Biochemist: The target is a DUF2267 domain-containing protein from Archaea, possibly just one domain of it: MVSYTEKQVAMVSAVSEVLRLRKTMGAMTPEEMMRDLTKFLRYTDKEELKVLMVAAASKALSLITKTPGLRDKEVMGMIVQEMPDMISDVEANLR

The starting binder is a nanobody: DVQLQASGGGSVQAGGSLRLSCVASQNISRFYFLGWYRQVPGSQRERVALILFDDIEYAGSVEGRFTISRDNAKNSIYLQMNNLKPEDSAVYYCRAVGVSSYWGQGTQVTVSS

This is the structural model for those sequences.
């Protein structure tokens, strides 16, 4: 069983890595960025955390792609605000 | 929203092969987590294969026999299942995780002795 705090920390860590990679994105292809994210995500074997980290990273990538002018604080703030819904979505049996 | 359509299930004798397909209604290049899961009645759904970014992972019980792959041009994920055993009988579901998480409706695989 993974605690809510563990879920939050994992998601924040994933978003932070996306934001770190953004600082180098002018020189990186999407494939190169995905390769770096994979290395980062290997730190956990827990299914729930891995899925949540992918969801959080995907959201951050979407935001910075659609709105390149968003600052790191704004991206993180938006994701933290959505975090309960994102966790619920990943954990729900949606069909 | 993204819809996932799983197909390719069926009945096969032990030692046989099946290829499962999962077609997405939208471009799958944005999904960094693509997996196949299986479930027998009364049990929890278990992951058998995963593409996580550049990495592929398998459950120990299927490693060497199953191969997951993707074809972005066809918006499809595949599971090649070789040397099937009766214990592989289950409903198989594909899953895609990106900004949101999606499941396919499942396809039944039945392996007889």
């Amino acid at each position: 069983m993974v605690s809510y705090t563990e879920k939050q920390v994992a998601m924040v860590s994933a978003v932070s890595e996306v934001l770190r990679l953004r600082k180098t994105m002018g020189a990186m292809t999407p494939e190169e960025m995905m390769r770096d994210l994979t290395k980062f995500l290997r730190y956990t074997d827990k299914e729930e955390l891995k899925v949540l980290m992918v969801a959080a990273a995907s959201k951050a990538l979407s935001l910075i792609t659609k709105t390149p002018g968003l600052r790191d604080k704004e991206v993180m703030g938006m994701i933290v605000q959505e975090m309960p819904d994102m966790i619920s979505d990943v954990e729900a049996n949606l069909r | 929203d993204v819809q996932l359509q799983a197909s390719g299930g069926g009945s096969v004798q032990a030692g046989g092969s099946l290829r499962l397909s999962c077609v997405a209604s939208q471009n799958i290049s944005r999904f960094y987590f693509l997996g196949w899961y299986r479930q027998v009645p009364g049990s929890q759904r278990e992951r058998v294969a995963l593409i996580l970014f550049d990495d592929i992972e398998y459950a120990g019980s299927v490693e060497g026999r199953f191969t997951i792959s993707r074809d972005n041009a066809k918006n499809s994920i595949y599971l090649q299942m070789n040397n099937l055993k009766p214990e592989d009988s289950a409903v198989y579901y594909c899953r895609a995780v990106g900004v949101s998480s999606y499941w396919g409706q499942g396809t039944q695989v039945t392996v007889s002795s």

Where does it sit?

Structural biologist: On a mostly helical surface. The target offers nonpolar Met34, Leu41, Val51, Val54 and Ala55, along with charged Arg35, Arg42, Glu47, Lys50 and Asp89. The binder's CDR1 lies against the nonpolar patch, CDR2 runs along the stretch from Met34 to Arg42, and CDR3 reaches from Val51 across to Asp89 and Val90. Numbering is sequential along each chain, with no antibody scheme. All the structures and binding outcomes here are computational predictions, not measurements.

Biochemist: What does F33L+S100R do to the binder?

Structural biologist: It scores above the start, so both swaps carry into the running best. In CDR1, Leu33 covers the target's Val51 and Val54, as phenylalanine does. In CDR3, Ser100 only grazes the target's Asp89, whereas the longer, positive Arg100 forms a salt bridge with it. The binder's framework also picks up contacts with the target's C-terminal tail, though binder Arg95 loses a salt bridge to the target's Glu47. The new charge pair plausibly helps, but neither swap is isolated.

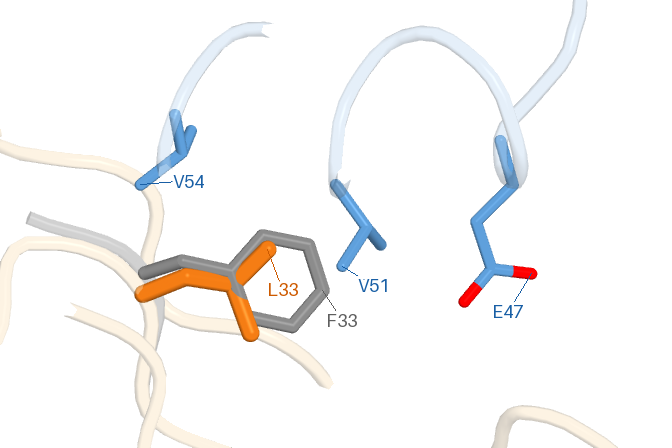
F33L beside the target's Glu47, Val51 and Val54, with the old side chain gray, the new one orange and target residues blue. These views use one predicted model apiece and draw its polar contacts as dashes; the description keeps to bonds found in a majority of the models.

Biochemist: And L52F+V97N+R100K+S101M on top of that?

Structural biologist: Computed binding goes down sharply, and the model cannot place the binder reliably. In the running best, Val97 rests on the target's Val51 and Ala55, a nonpolar spot likely to suit asparagine poorly. The added bulk at binder positions 52 and 101, or the shorter lysine at 100, could also contribute.

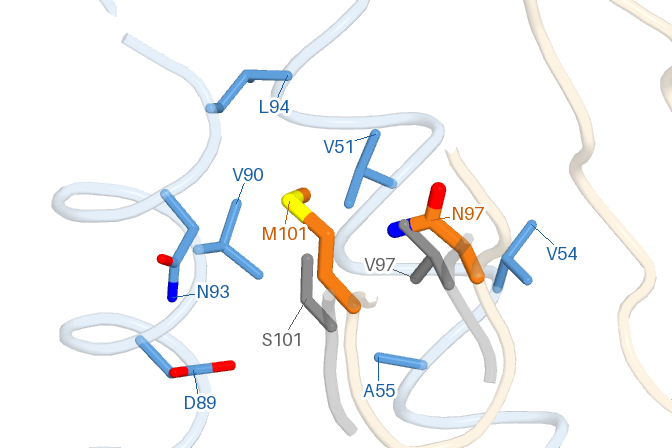
S101M and V97N with the target's Val51, Ala55, Asp89 and Val90.

Biochemist: What about D55E+G98S+R100S?

Structural biologist: That variant scores below the running best, with no dependable pose. It removes the arginine that pairs with the target's Asp89 and lengthens binder Asp55, which already reaches the target's Thr38 and Arg42. It also adds a side chain at CDR3's Gly98. Any of these might cost something.

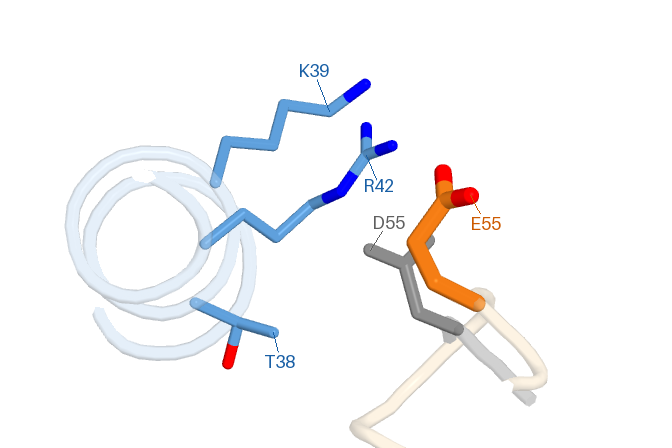
D55E near the target's Thr38, Lys39 and Arg42.

Biochemist: Suppose the swaps are G98N+R100S.

Structural biologist: Computed binding goes down a long way, and the placement is uncertain. Again the arginine facing the target's Asp89 is gone. Binder Gly98 skims the target's Val54, Ala55 and Ser58, so asparagine may crowd that helix or restrict the loop's backbone.

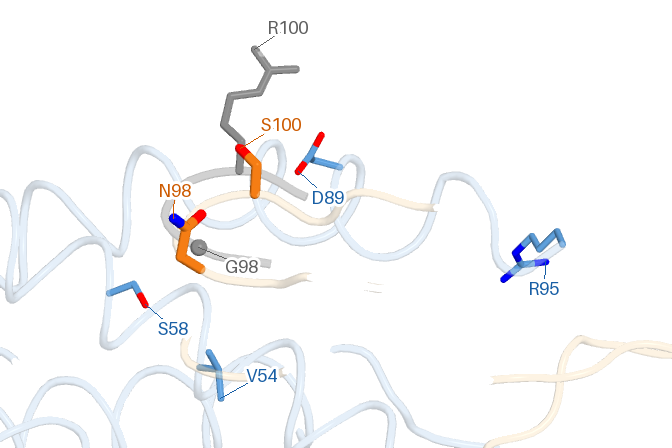
G98N and R100S with the target's Val54, Ser58, Asp89 and Arg95.

Biochemist: How does V99N fare alone?

Structural biologist: It scores far below the running best, and this time one swap is responsible. Binder Val99 sits against the target's Ser58 and Lys59. The variant has no trustworthy pose, but I infer that a compact nonpolar group fits there better than an amide, which is costly to strip of water.

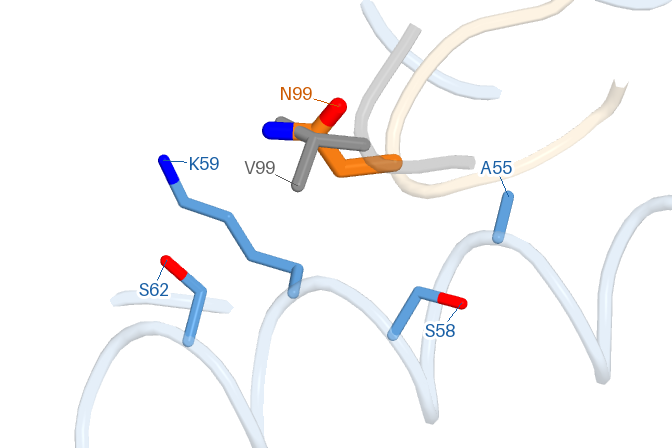
V99N near the target's Ala55, Ser58, Lys59 and Ser62.

Biochemist: And S101T alone?

Structural biologist: Computed binding goes up, making this the running best. Like serine, binder Thr101 lies against the target's Asp89 and makes a backbone hydrogen bond to it, though contact with Val90 fades. Elsewhere, binder Arg45 gains a backbone-to-backbone hydrogen bond with the target's Leu94, and binder Asp54 a backbone bond to Thr38. Threonine's branched side chain may steady the end of CDR3.

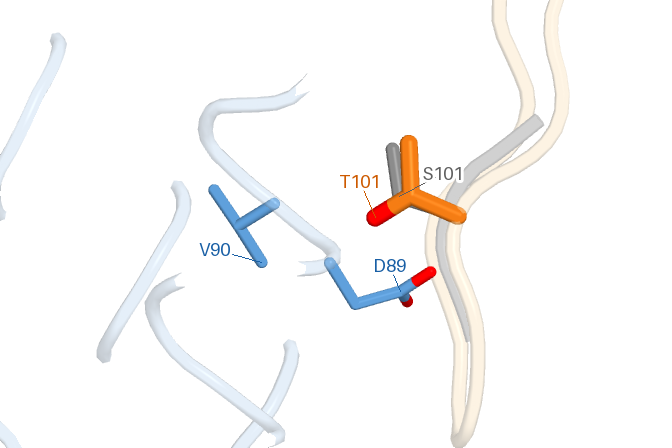
S101T beside the target's Asp89 and Val90.

Biochemist: What happens in CDR2 with L50I+F53V?

Structural biologist: It scores about level with the running best, which stays as it is. Binder Phe53 spreads over the target's Met34, Leu37, Thr38, Leu41 and Val54. The smaller valine keeps Met34 and Thr38 and adds Arg35, while binder position 50 remains peripheral. The aromatic ring appears dispensable here.

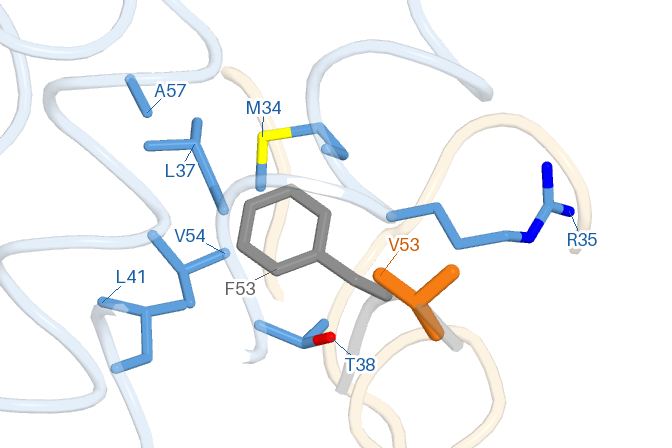
F53V among the target's Met34, Arg35, Leu37, Thr38 and Leu41.

Biochemist: How about I28L+S29N+L50I?

Structural biologist: This one scores far below the running best. Binder positions 28 and 29 make no lasting target contact before or after, and Ile50 only brushes the target's Lys50. Binder Leu33 comes off the target's Val51, and Arg45 loses its hold on the target's tail. CDR1 may change shape, but the contacts do not explain so large a drop.

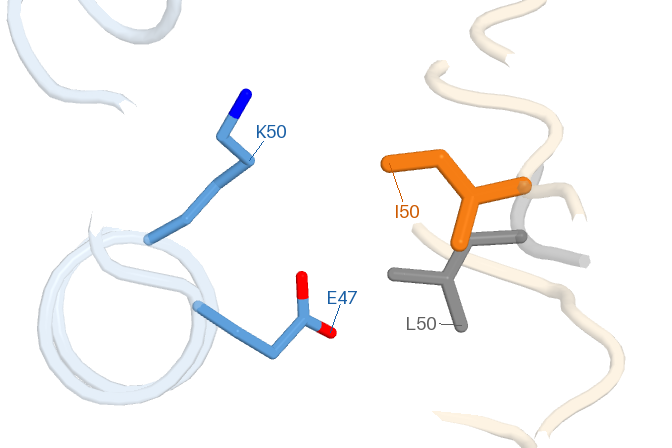
L50I near the target's Glu47 and Lys50.

Biochemist: Take L33V+F53W+G98R+R100T.

Structural biologist: Computed binding goes down steeply, and no convincing pose emerges. Shortening binder Leu33 could pull it away from the target's Val51 and Val54, while tryptophan and arginine add bulk close to target helices. Binder Arg100 only grazes Asp89 in the current running best, so I cannot simply blame a broken salt bridge.

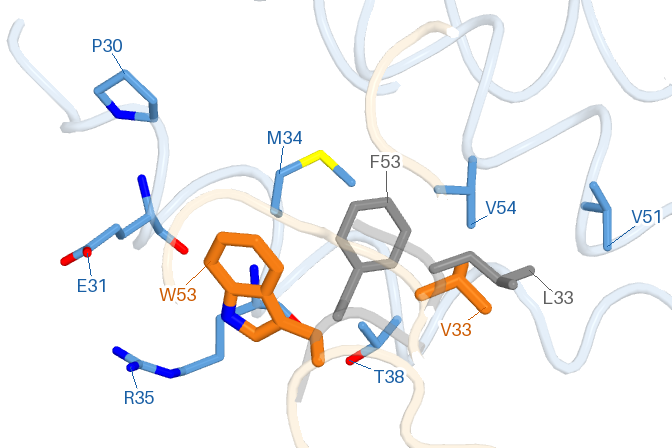
F53W and L33V with the target's Met34, Thr38, Val51 and Val54.

Biochemist: What comes of Y32H+F53L+D54P+V99A?

Structural biologist: It scores below the running best, and the interface thins. Binder Tyr32 covers the target's Met34, Ser58 and Leu61, but histidine keeps only Met34. Leu53 trades the ring's broad packing for a backbone hydrogen bond to the target's Thr38. Pro54 cannot form aspartate's salt bridge with the target's Arg35, and Ala99 retains Lys59 but not Ser58. These losses probably add up.

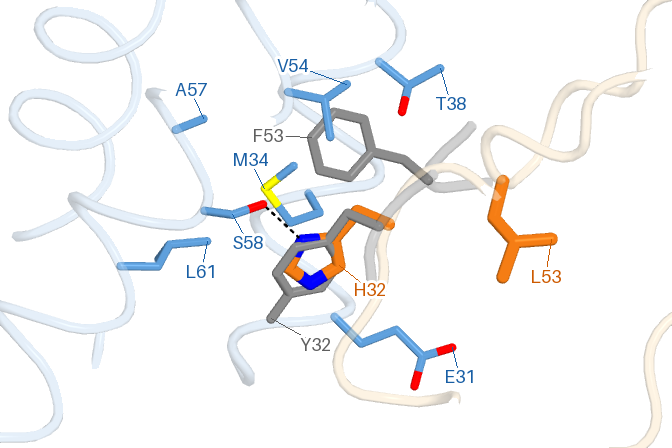
F53L and Y32H with the target's Met34, Thr38, Ser58 and Leu61.

Biochemist: And F53W+D54Y+D55S+V99I?

Structural biologist: Computed binding goes down heavily, leaving the binder's position unclear. The variant removes the CDR2 aspartates that pair with the target's Arg35 and Arg42, and enlarges binder residues 53 and 99. Losing negative charge opposite those arginines is a likely cause, though crowding could matter too.

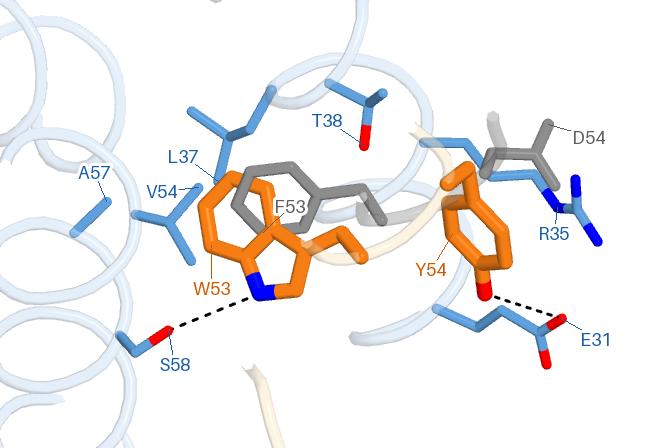
F53W and D54Y near the target's Glu31, Arg35, Leu37 and Thr38.

Biochemist: What does L50I do by itself?

Structural biologist: It scores below the running best. Either side chain only skims the target's Glu47, but with isoleucine the binder loses its backbone bonds to the target's Leu94 and Thr38, and Phe53 leaves the target's Val54. Branching near the backbone may shift neighboring residues. Since L50I+F53V comes out level, valine seems to offset this cost.

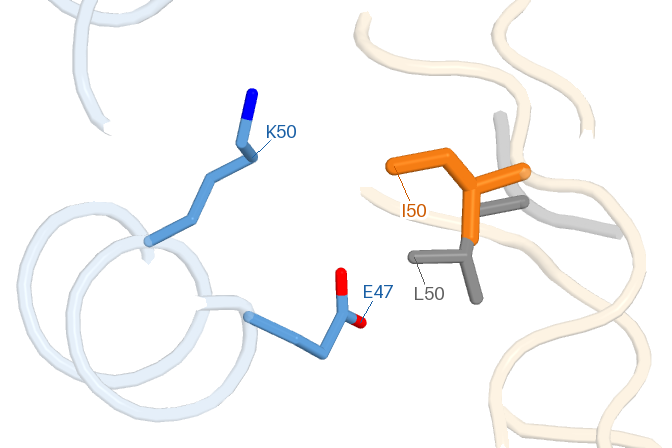
L50I beside the target's Glu47 and Lys50.

Biochemist: Then F53V+G98N+T101S?

Structural biologist: Computed binding goes down. Binder Val53 again meets the target's Met34, Arg35 and Thr38, and Asn98 even gains a backbone hydrogen bond to Ser58. Ser101 keeps its bond to the target's Asp89 but undoes a helpful swap. That reversal or the loss of glycine may outweigh the new bond.

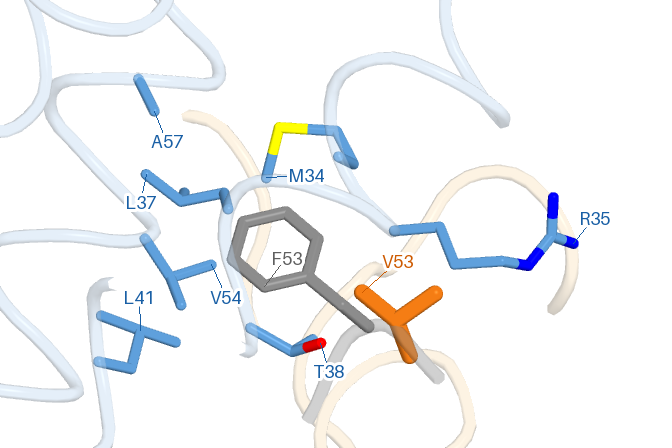
F53V with the target's Met34, Arg35, Thr38 and Val54.

Biochemist: Where does Y32E+E57Q+T101S land?

Structural biologist: It scores far below the running best, without a reliable pose. Glutamate puts a charge where binder Tyr32 covers the target's Met34 and Leu61, and glutamine removes the charge with which binder Glu57 pairs with the target's Lys50. Both look unfavorable, and Thr101 is lost as well.

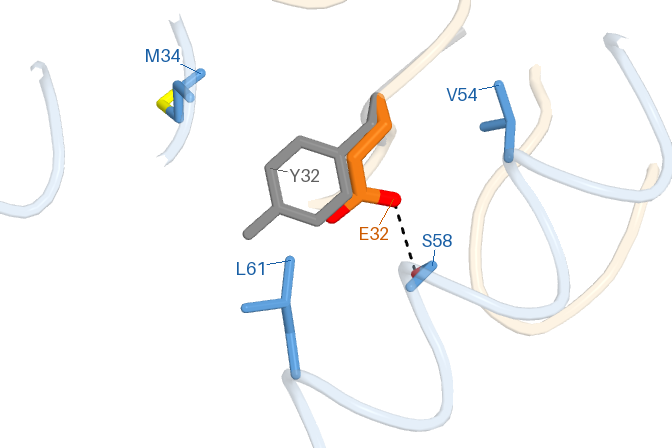
Y32E near the target's Met34, Val54, Ser58 and Leu61.

Biochemist: What about I28L+R30S+L50I+F53V?

Structural biologist: It scores above the running best and replaces it, with all four swaps kept. Binder Val53 sits on the target's Met34, Arg35 and Thr38, and Ile50 stays marginal. Because L50I+F53V is level, adding I28L+R30S seems to make the difference. Yet neither CDR1 position touches the target steadily, and binder Asp54 now approaches the target's like-charged Glu31. The contacts do not account for the gain, which may involve loop shape or overall charge.

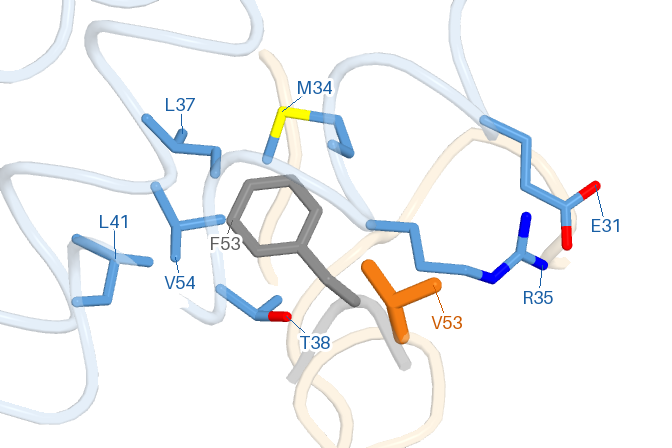
F53V among the target's Glu31, Met34, Arg35 and Thr38.

Biochemist: And L52I+D54E+E57D from there?

Structural biologist: Computed binding goes up, and all three join the running best. Binder position 52 keeps the target's Leu41 and exchanges Thr38 for Lys50. The longer Glu54 retains the salt bridge to the target's Arg35 and also lies along that side chain, though Glu31 is still close. The shorter Asp57 gives up the salt bridge to the target's Lys50. Better packing may compensate, but no swap can be credited individually.

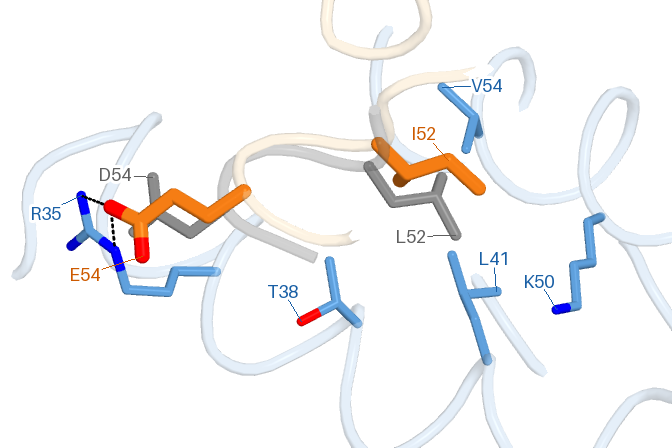
L52I and D54E with the target's Arg35, Thr38, Leu41 and Lys50.

Biochemist: How does I52L+D57E+G98N+R100S compare?

Structural biologist: It scores far below the running best, and the pose is unresolved. The CDR2 swaps restore residues that earlier running bests tolerate. That puts more suspicion on G98N+R100S, which again replaces the glycine and removes a salt bridge to the target's Asp89, present in this running best.

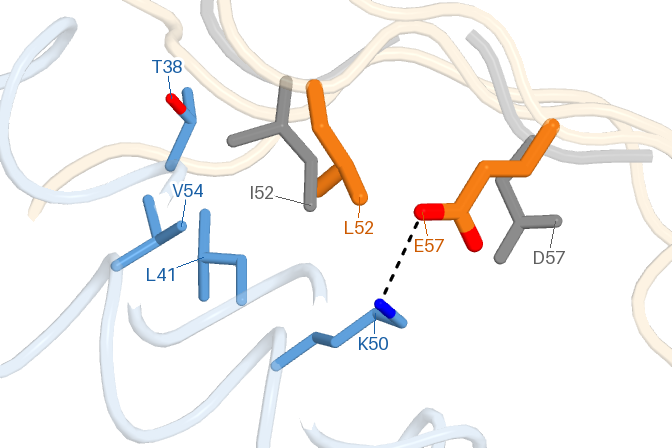
I52L and D57E near the target's Thr38, Leu41, Lys50 and Val54.

Biochemist: What of Y32F+L33I+V53H+G98P?

Structural biologist: Computed binding goes down markedly, with no secure placement. The CDR1 swaps are conservative but alter the residues covering the target's Met34, Val51 and Val54. Histidine brings a polar ring to binder position 53, and proline constrains CDR3 where glycine is flexible. I suspect the proline, though it is not isolated.

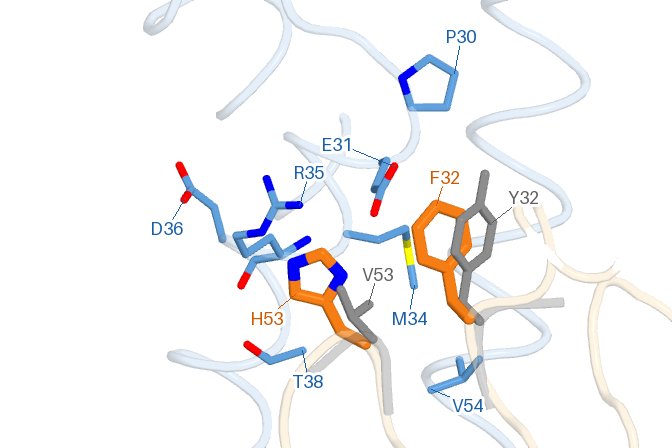
Y32F and V53H, overlaid on the earlier design's pose, near the target's Glu31, Met34, Arg35 and Thr38.

Biochemist: And Y32R+I50V+G98S+T101S?

Structural biologist: That scores far below the running best. Binder Arg32 still touches the target's Met34 and adds Val54, while Ser98 gains a backbone hydrogen bond to Ser58. Val50 stays peripheral, and Ser101 keeps its bond to the target's Asp89 but no longer rests against it. Meanwhile, binder Leu33 leaves the target's Val54 and Val97 leaves Ala55. Polar additions may be disturbing the nonpolar packing.

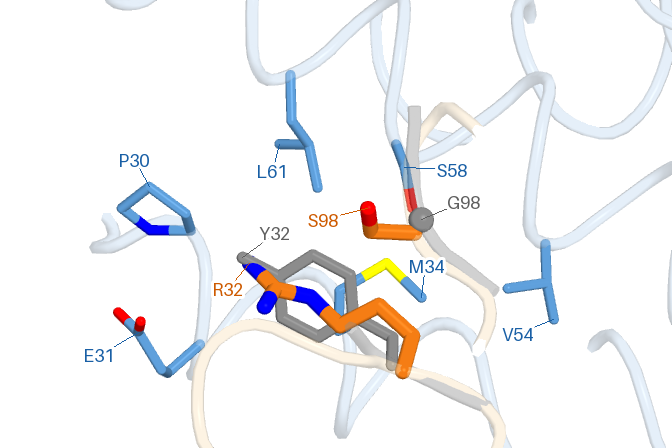
Y32R and G98S with the target's Met34, Val54, Ser58 and Leu61.

Biochemist: Which design is best overall?

Structural biologist: The one carrying I28L+R30S+F33L+L50I+L52I+F53V+D54E+E57D+S100R+S101T. It scores far above the start, and its predicted interface is confident: DVQLQASGGGSVQAGGSLRLSCVASQNLSSFYLLGWYRQVPGSQRERVAIIIVEDIDYAGSVEGRFTISRDNAKNSIYLQMNNLKPEDSAVYYCRAVGVRTYWGQGTQVTVSS

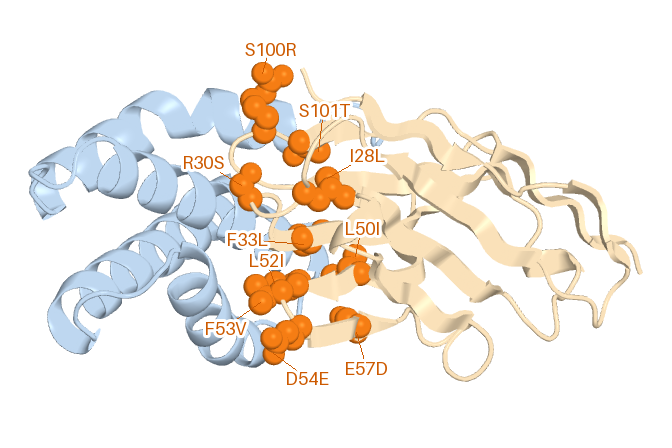
The whole final complex, with the target pale blue, the binder pale orange and side chains that differ from the start as orange spheres.

Biochemist: So what does this target want from a binder?

Structural biologist: The predictions favor modest nonpolar side chains against its helices: binder Leu33 on Val51 and Val54, Val97 on Val51 and Ala55, Val99 on Ser58 and Lys59, Ile52 on Leu41, and Val53 on Met34 and Thr38. Binder Tyr32 also covers Met34, and every variant replacing it scores lower.

Around that core they favor complementary charges, with acids at binder positions 54 and 55 facing the target's Arg35 and Arg42, and Arg100 facing its Asp89. Binder position 101 prefers threonine to serine. The framework contributes too, with Tyr37 hydrogen-bonding to the target's Glu47, and Arg45 and Trp103 holding the target's tail from Ala92 to Leu94.

They argue against asparagine at binder position 99 and against L50I by itself. More tentatively, since these swaps only come in combinations, they disfavor replacing Gly98 or Arg100, putting tryptophan at 53 or a charge at 32, and stripping the acids from 54 and 55.